# Antibody mutants against a nucleotidyltransferase domain-containing protein

Target, whose residues carry no prefix: MFMDEKQQDLIKDFLKKKISPYLIILFGSAARGHLRNNSDIDLAFISNQKLDDYEVFMLSQELADLLNREVDLIDLDKASTVFQAQVLNTGTVIYCSDFARKLRFHALTLKKYTLLNQERECVLKRLEGR

Starting antibody Fv, with heavy (H:) and light (L:) chains each numbered sequentially: VH: QVQLQESGPGLVKPSETLSLTCTVSGFSVTSRRRHWVRQAPGKGLEWLGVINPIGSTVYNTPFTSRLTISVDTSKNQFSLKLSSVTAADTAVYYCARRENGGFAHWGQGTLVTVSS VL: EIVLTQSPDFQSVTPKEKVTITCRASQSVSDRLHWYQQKPDQSPKLLIKHATTLESGIPSRFSGSGSGTDFTLTINSLEAEDAATYYCQQDKKVPFTFGQGTKLEIK

The two are predicted to dock like this:
Amino acid sequence: MFMDEKQQDLIKDFLKKKISPYLIILFGSAARGHLRNNSDIDLAFISNQKLDDYEVFMLSQELADLLNREVDLIDLDKASTVFQAQVLNTGTVIYCSDFARKLRFHALTLKKYTLLNQERECVLKRLEGR
Amino acid sequence: QVQLQESGPGLVKPSETLSLTCTVSGFSVTSRRRHWVRQAPGKGLEWLGVINPIGSTVYNTPFTSRLTISVDTSKNQFSLKLSSVTAADTAVYYCARRENGGFAHWGQGTLVTVSS
Amino acid sequence: EIVLTQSPDFQSVTPKEKVTITCRASQSVSDRLHWYQQKPDQSPKLLIKHATTLESGIPSRFSGSGSGTDFTLTINSLEAEDAATYYCQQDKKVPFTFGQGTKLEIK
């Protein structure tokens, strides 16, 4: 089951008002259409506002009240490159106010991810060659 | 189903660091937000803190200088370290997970005694 | 921090009686109030979430009511197996807090 547009609008309106993100991505089971009645909602965002972990956690609690579901809200700028790549690859963009910035972020993430794979490939090749 | 199990030493000396691990198993993809809660013998429950999958943490205020919660997603584990312990830190320690409000999933708990 | 105060601290009750436990919050927690049962040497067990919603697998003799600052857990016809300590807990604000507990014993 996919998240309906009313729920997406609630998420978008809440986060836009609170933290002015330029990007919101739905990921996990909801993004793949496997949302169940008691499933958690996975959201990633990027905002110009600097938010500490307490503020992000409190926003997730407020959003959970609004949606009647547990919400895992992730500041994507703080996540590892591997996590960023996974969210970009498997997630659904539900809001983007700056398409050029999103493209630059995506390109940079892919570049970093490719460099990580090249380093790992070199190590694996060295182990196999021995 | 989701299961949680605490492990670690049952006895810790004063001024040392208490270290516990919670292992999560089952079909859940939800190593998302994991909590630690403790209960001193004969006393009530005290929430210690929470960690999300990317390592972001929120701690109960009295513990901010002594508590470290960390996650190892490759082993589906998360851990607790509480430094500079005293007898007041003697408690049963639980790992727990929420599910649409409330702590629906709890480990069995592990007693940690702080004693010389 | 939000303090939760339960009443009574202790109650000795006869089977089949109706039991009422109250929980008062120092400030509004809306419906973000949950109830747990804890038997000796066991982990807590979630009974009621969001003040009134019975958790799956919990007997219908348990019910919850209230919102804001005043909450009640009711056991309509007490069974011997209900002897336990009961806790309320709020997750409206960090830190999450628990009431001091209410111990029920069977006469």

All structures and binding changes here are computational predictions, not measurements.

## Mutant 1

How does the starting design fare with H:p.Arg97His, H:p.Asn100Gln, L:p.Arg32Thr and L:p.Phe96Gln?

Prediction: The mutant ranks far lower and is dropped. The original residues provide salt bridges from H:Arg97 to Asp40 and L:Arg32 to Asp65, plus aromatic packing between L:Phe96 and Phe57. Losing these could matter, but the mutant cannot be placed reliably on the target, and no single mutation can be blamed.

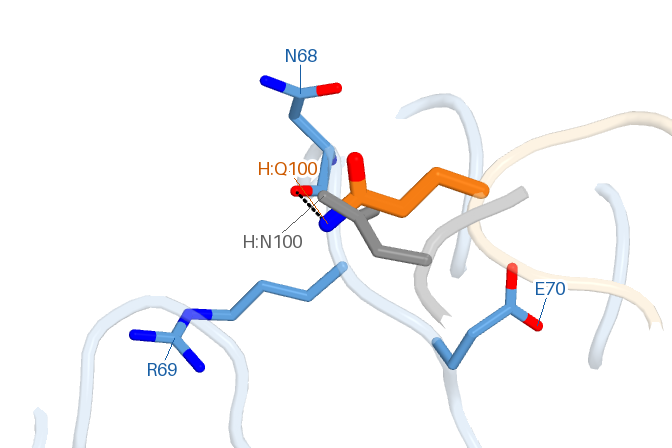
H:p.Asn100Gln near Asn68, Arg69 and Glu70, with the old side chain gray, the new one orange and target residues blue. Here and below, any dashes link polar atoms that lie close in one sampled model; the description keeps to bonds found in a majority of the models.

## Mutant 2

What does L:p.Lys93Leu, in CDR-L3, do to the starting design?

Prediction: It ranks higher and becomes the best design so far. Lysine and leucine both only graze Met58. A nonpolar side chain may suit that neighbour better, but the contacts do not explain the gain.

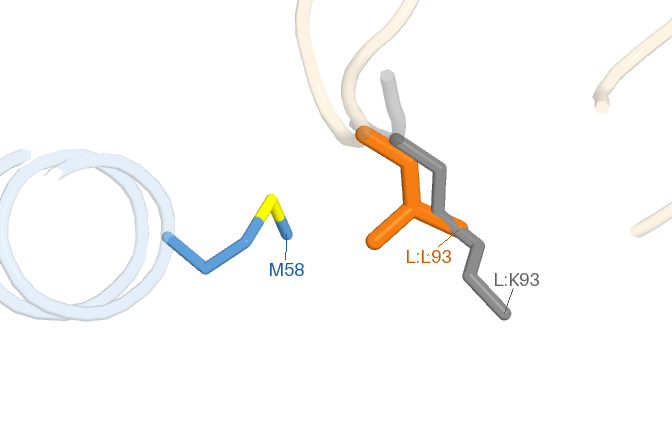
L:p.Lys93Leu beside Met58.

## Mutant 3

Does H:p.Asn100Ser, in CDR-H3, change the ranking?

Prediction: It ranks about level with the best design so far and is not kept. Asparagine brushes the target loops around Asn38 and Arg69, while the smaller serine just reaches Glu70. Such light contacts probably contribute little.

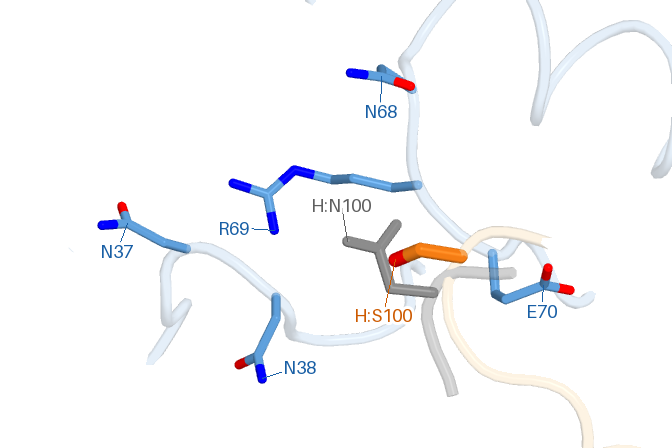
H:p.Asn100Ser near Asn37, Asn38, Asn68, Arg69 and Glu70.

## Mutant 4

What follows from combining H:p.Arg32Asn, H:p.Ile54Gln, H:p.Ser56Leu and L:p.Lys92Arg?

Prediction: The combination ranks far lower and is discarded. Beforehand, H:Arg32 pairs with Asp40, H:Ser56 hydrogen-bonds to Asp53, and H:Ile54 rests against Ile74, Lys78, Ala79 and Phe83. Polar glutamine on that largely hydrophobic patch is a plausible liability, as is leucine beside an aspartate, but the mutant yields no dependable structure to check.

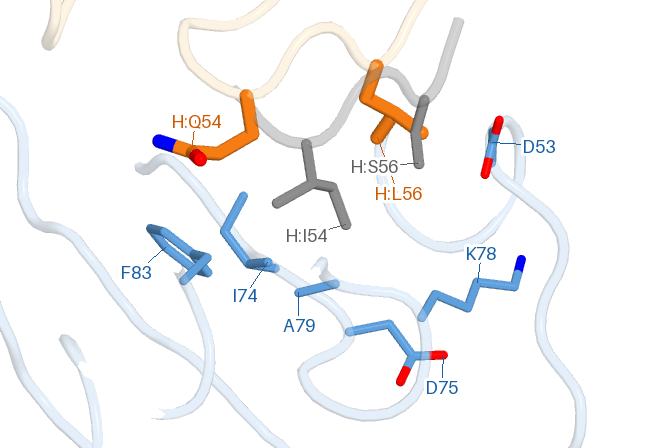
H:p.Ile54Gln and H:p.Ser56Leu with Asp53, Ile74, Lys78, Ala79 and Phe83.

## Mutant 5

What happens when H:p.Gly101Thr adds a side chain to CDR-H3?

Prediction: The ranking hardly moves, so glycine stays. Its backbone hydrogen bond to Glu70 gives way to a glancing contact, while H:Asn100 settles against Asn38. The loss and gain may cancel.

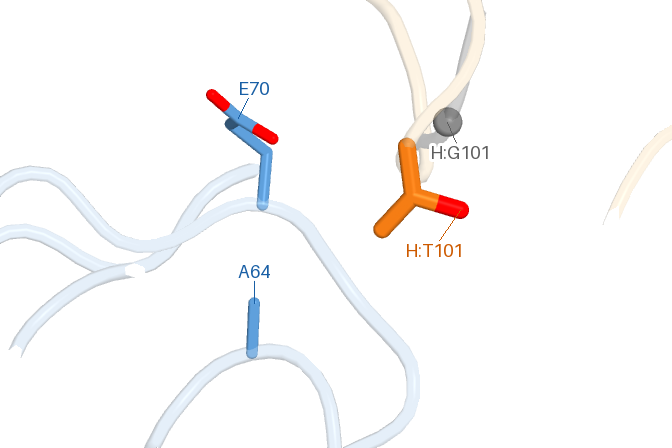
H:p.Gly101Thr near Ala64 and Glu70.

## Mutant 6

How does H:p.Arg33Tyr, in CDR-H1, compare with the best design so far?

Prediction: Tyrosine ranks lower and is not adopted. Arginine forms salt bridges with Glu70 and Asp72 and hydrogen bonds to Ser60 and the Val71 backbone. Tyrosine keeps only the packing against Phe57 and Asp72. Contacts also shift elsewhere, but the likeliest cost is the lost polar network in this acidic region.

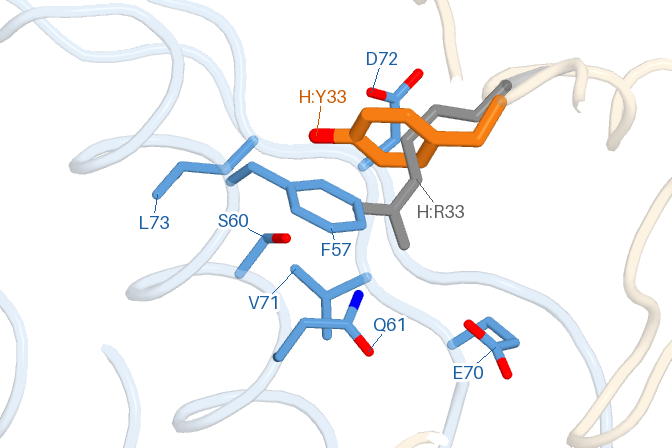
H:p.Arg33Tyr among Phe57, Ser60, Glu70, Val71 and Asp72.

## Mutant 7

What is the effect of L:p.Arg32Lys, in CDR-L1?

Prediction: The two designs rank about equally, and arginine is retained. Either side chain lies against helical Asp65 and forms a salt bridge with it, suggesting that either positive group serves.

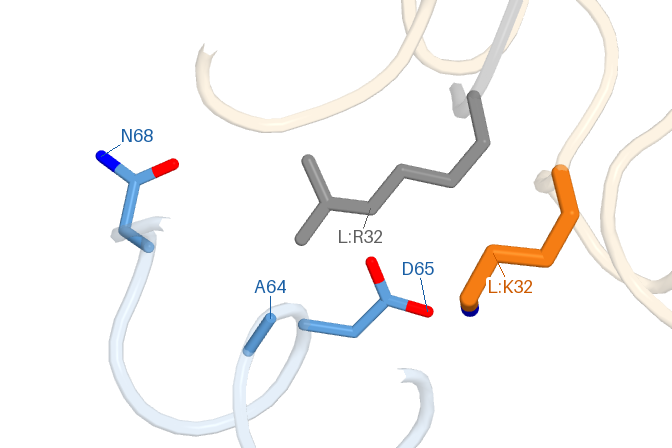
L:p.Arg32Lys near Ala64, Asp65 and Asn68.

## Mutant 8

How does the same exchange fare in CDR-H3, as H:p.Arg98Lys?

Prediction: This mutant ranks higher, making it the best design so far. Lysine gives up arginine's hydrogen bond to Gln61 but preserves the packing and salt bridge with Glu70. Meanwhile, H:Asn100 gains contact with Asn38 and a backbone hydrogen bond to Asp40, and L:Arg32 pairs with Glu70. The slimmer side chain may let neighbouring residues fit better.

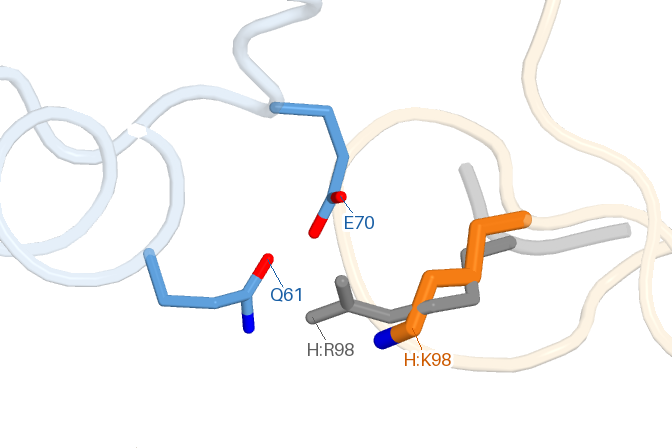
H:p.Arg98Lys with Gln61 and Glu70.

## Mutant 9

What does an added positive charge, H:p.Gly101Arg, do?

Prediction: The rank is essentially unchanged, and the mutant is set aside. In place of glycine's backbone bond to Glu70, arginine forms a salt bridge with Asp65, hydrogen-bonds to Asn68 and lies along Arg69 and Glu70. Losses elsewhere may offset this: H:Arg32 no longer packs against Asp40, and L:Arg32 releases Glu70.

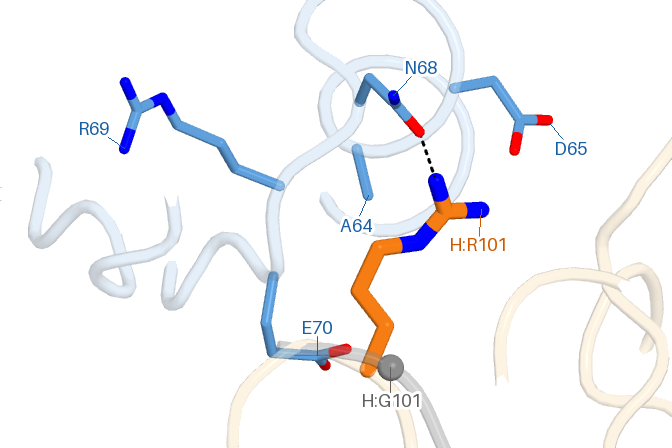
H:p.Gly101Arg near Asp65, Asn68, Arg69 and Glu70.

## Mutant 10

Where does H:p.Ile54Tyr, in CDR-H2, rank?

Prediction: Far lower than the best design so far, so isoleucine stays. Tyrosine still meets Ile74 and Phe83 and reaches Phe27, but leaves Lys78 and Ala79. Packing is also lost at H:Arg32, H:Pro53 and H:Ser56, suggesting that the bulky ring unseats the surrounding loops.

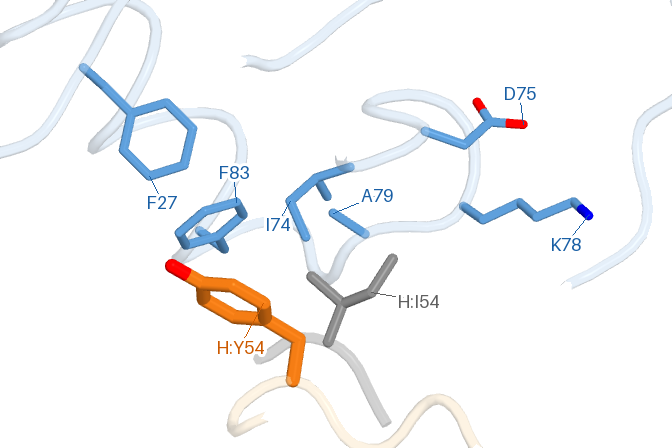
H:p.Ile54Tyr with Phe27, Ile74, Lys78, Ala79 and Phe83.

## Mutant 11

How does the design respond to L:p.Phe96Asp, in CDR-L3?

Prediction: It ranks lower, and the mutation is dropped. Phenylalanine sits against Phe57 and Gln61 on a target helix, whereas aspartate makes no lasting contact. Although H:Asn52 now meets Phe57, L:Val94 loses it, and the H:Lys98 salt bridge to Glu70 breaks. A short acid probably covers this aromatic surface poorly.

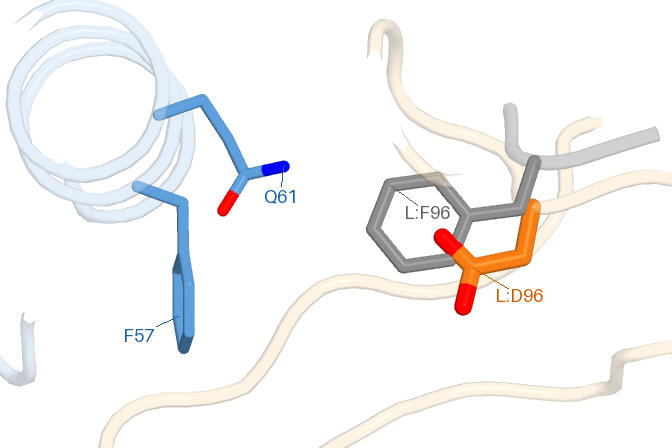
L:p.Phe96Asp beside Phe57 and Gln61.

## Mutant 12

What do H:p.Asn52Tyr, L:p.Ser30Pro, L:p.Val94Ala and L:p.Phe96Tyr do together?

Prediction: They rank far lower and are not carried forward. Originally, H:Asn52 and L:Ser30 only skim the target, while L:Val94 covers Tyr54, Phe57 and Met58 and L:Phe96 meets Phe57 and Gln61. Disturbed packing along this helix is one possible cause, but the mutant's placement is too uncertain to tell.

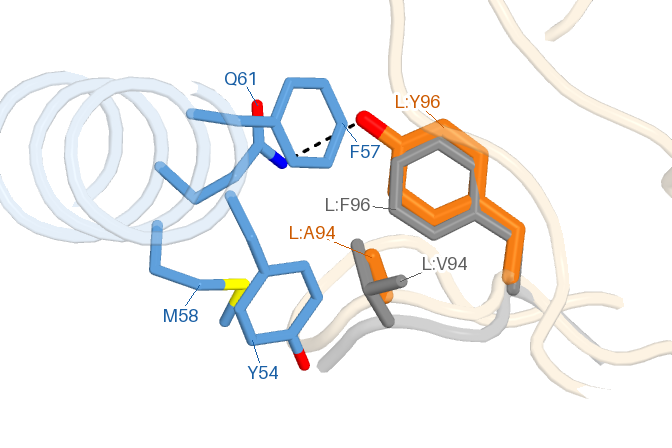
L:p.Val94Ala and L:p.Phe96Tyr with Tyr54, Phe57, Met58 and Gln61.

## Mutant 13

What comes of H:p.Arg32Tyr, in CDR-H1?

Prediction: A lower rank leaves the best design so far in place. Arginine forms salt bridges with Asp40 and Asp42, while tyrosine merely brushes Asp72. Hydrogen bonds from H:Arg33 to Gln61 and H:Gly101 to Glu70 also disappear. The ring seems unable to engage the acidic patch and may displace its neighbours.

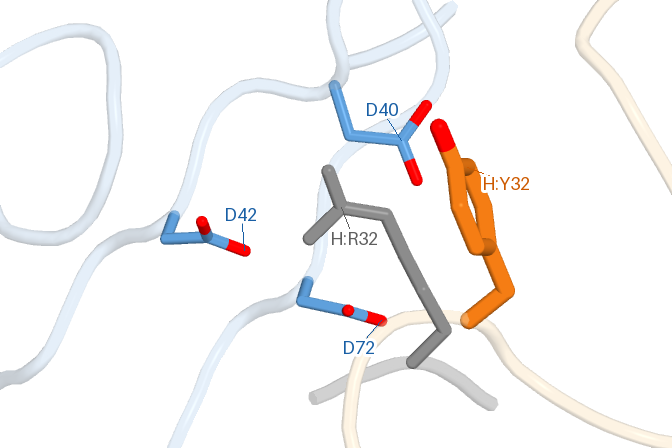
H:p.Arg32Tyr near Asp40, Asp42 and Asp72.

## Mutant 14

How does the set H:p.Pro53Ile, H:p.Ile54Val, H:p.Gly101Leu and L:p.Arg32Phe perform?

Prediction: The set ranks lower and is not kept. H:Ile53 loses proline's close fit to Ile74 and Phe83, and H:Val54 falls short of Lys78 and Ala79. H:Leu101 and L:Phe32 trade polar bonds to Glu70 for packing against Asn68 and Asp65, respectively. Thinner hydrophobic coverage and lost polar bonds could both contribute.

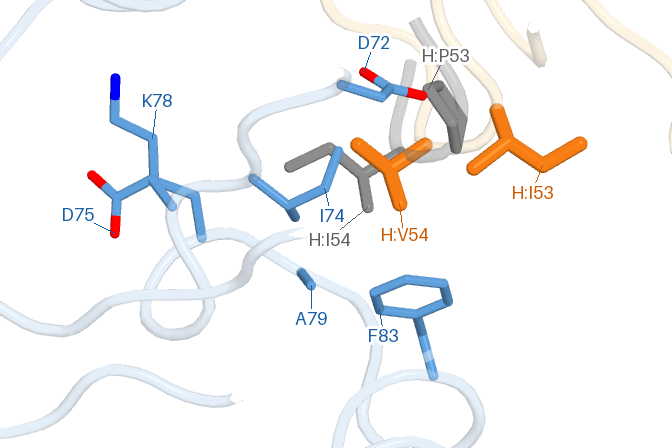
H:p.Ile54Val and H:p.Pro53Ile with Asp72, Ile74, Lys78, Ala79 and Phe83.

## Mutant 15

What results from combining H:p.Arg32Ser, H:p.Arg34Trp, H:p.Thr57His and H:p.Gly101Arg?

Prediction: The combination ranks higher, and all four mutations enter the best design so far. H:Ser32 replaces arginine's salt bridges with a hydrogen bond to Asp40, which also gains H:Arg97 as a charged partner. H:Arg101 keeps the backbone bond to Glu70 while adding a salt bridge to Asp65 and a hydrogen bond to Asn68. Like their predecessors, H:His57 bonds to Asp53 through its backbone and H:Trp34 has no stable target contact.

Some contacts are lost, including that of H:Pro53 with Ile74. Better pairing with the target's acids may outweigh this, but no single mutation earns the credit, and H:p.Gly101Arg alone makes little difference in mutant 9.

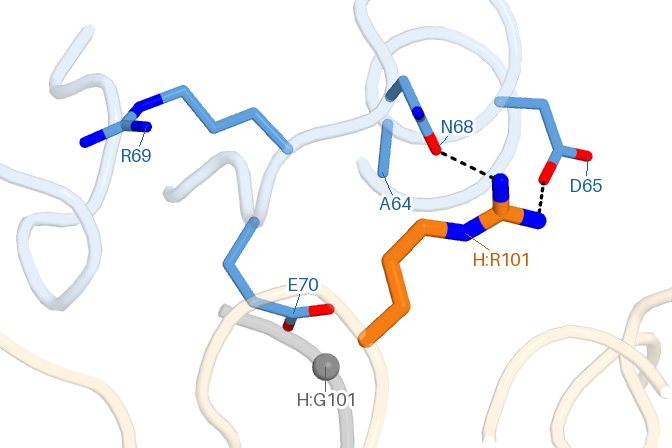
H:p.Gly101Arg with Asp65, Asn68, Arg69 and Glu70.

## Mutant 16

What does an added negative charge, H:p.Asn100Asp, do?

Prediction: It roughly ties with the best design so far and is not adopted. Asparagine and aspartate both make only faint contact with the target's loops. As with serine, the side chain here appears to matter little.

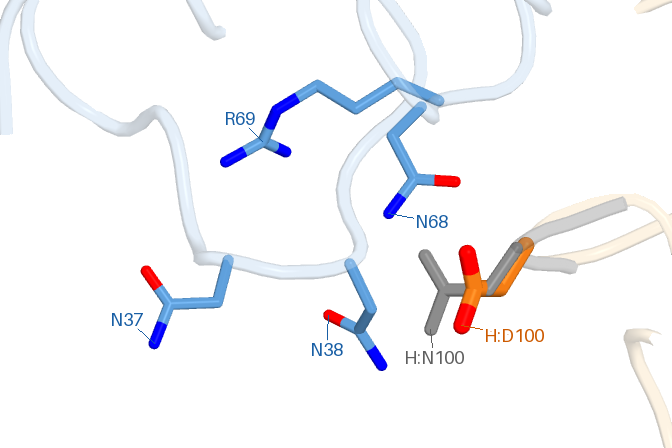
H:p.Asn100Asp near Asn37, Asn38, Asn68 and Arg69.

## Mutant 17

How does H:p.Ile54Pro affect the design?

Prediction: Proline ranks far lower and is rejected. It retains Ile74 and Phe83 but misses Lys78 and Ala79, and H:Ser56 loses its hydrogen bond to Asp53, although H:Arg33 gains a salt bridge to Asp72. The ring is probably too short for the patch and may distort CDR-H2.

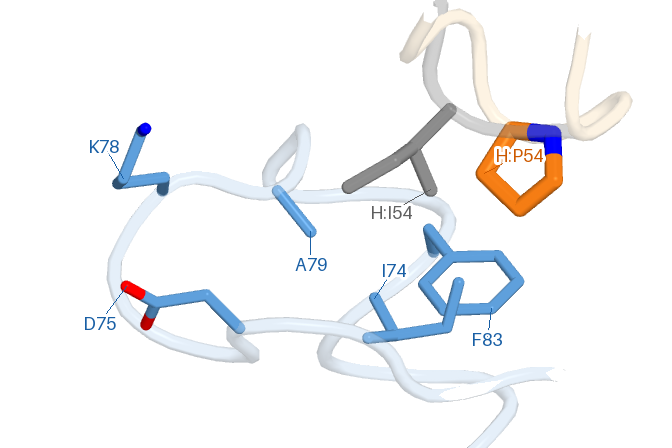
H:p.Ile54Pro with Ile74, Lys78, Ala79 and Phe83.

## The best design

Mutant 15 is the overall best, ranking far higher than the start, with a confidently predicted interface. It carries H:p.Arg32Ser, H:p.Arg34Trp, H:p.Thr57His, H:p.Arg98Lys, H:p.Gly101Arg and L:p.Lys93Leu.

Final sequence: VH: QVQLQESGPGLVKPSETLSLTCTVSGFSVTSSRWHWVRQAPGKGLEWLGVINPIGSHVYNTPFTSRLTISVDTSKNQFSLKLSSVTAADTAVYYCARKENRGFAHWGQGTLVTVSS VL: EIVLTQSPDFQSVTPKEKVTITCRASQSVSDRLHWYQQKPDQSPKLLIKHATTLESGIPSRFSGSGSGTDFTLTINSLEAEDAATYYCQQDKLVPFTFGQGTKLEIK

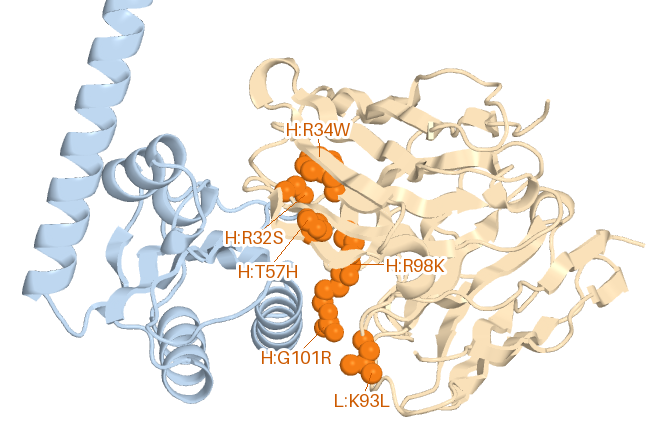
The final complex, with the target pale blue, the binder pale orange and side chains that differ from the start as orange spheres.

## What this target wants

The predictions favor well-fitted hydrophobic side chains on two patches. H:Ile54 spans Ile74, Lys78, Ala79 and Phe83, while H:Val50, H:Val58, L:Val94 and L:Phe96 surround Phe57.

Against the target's acids, they favor positive charges and hydrogen-bond donors: H:Arg33 and H:Lys98 at Glu70, arginine or lysine at L:32 facing Asp65, and H:Ser56 at Asp53. H:Ser32 and H:Arg97 at Asp40, and H:Arg101 at Asp65, are supported only as part of a combination. Leucine is preferred to lysine at L:93 for unclear reasons, and H:100 accepts several small polar residues.

To preserve predicted binding, avoid tyrosine at H:32, H:33 or H:54, proline at H:54 and aspartate at L:96.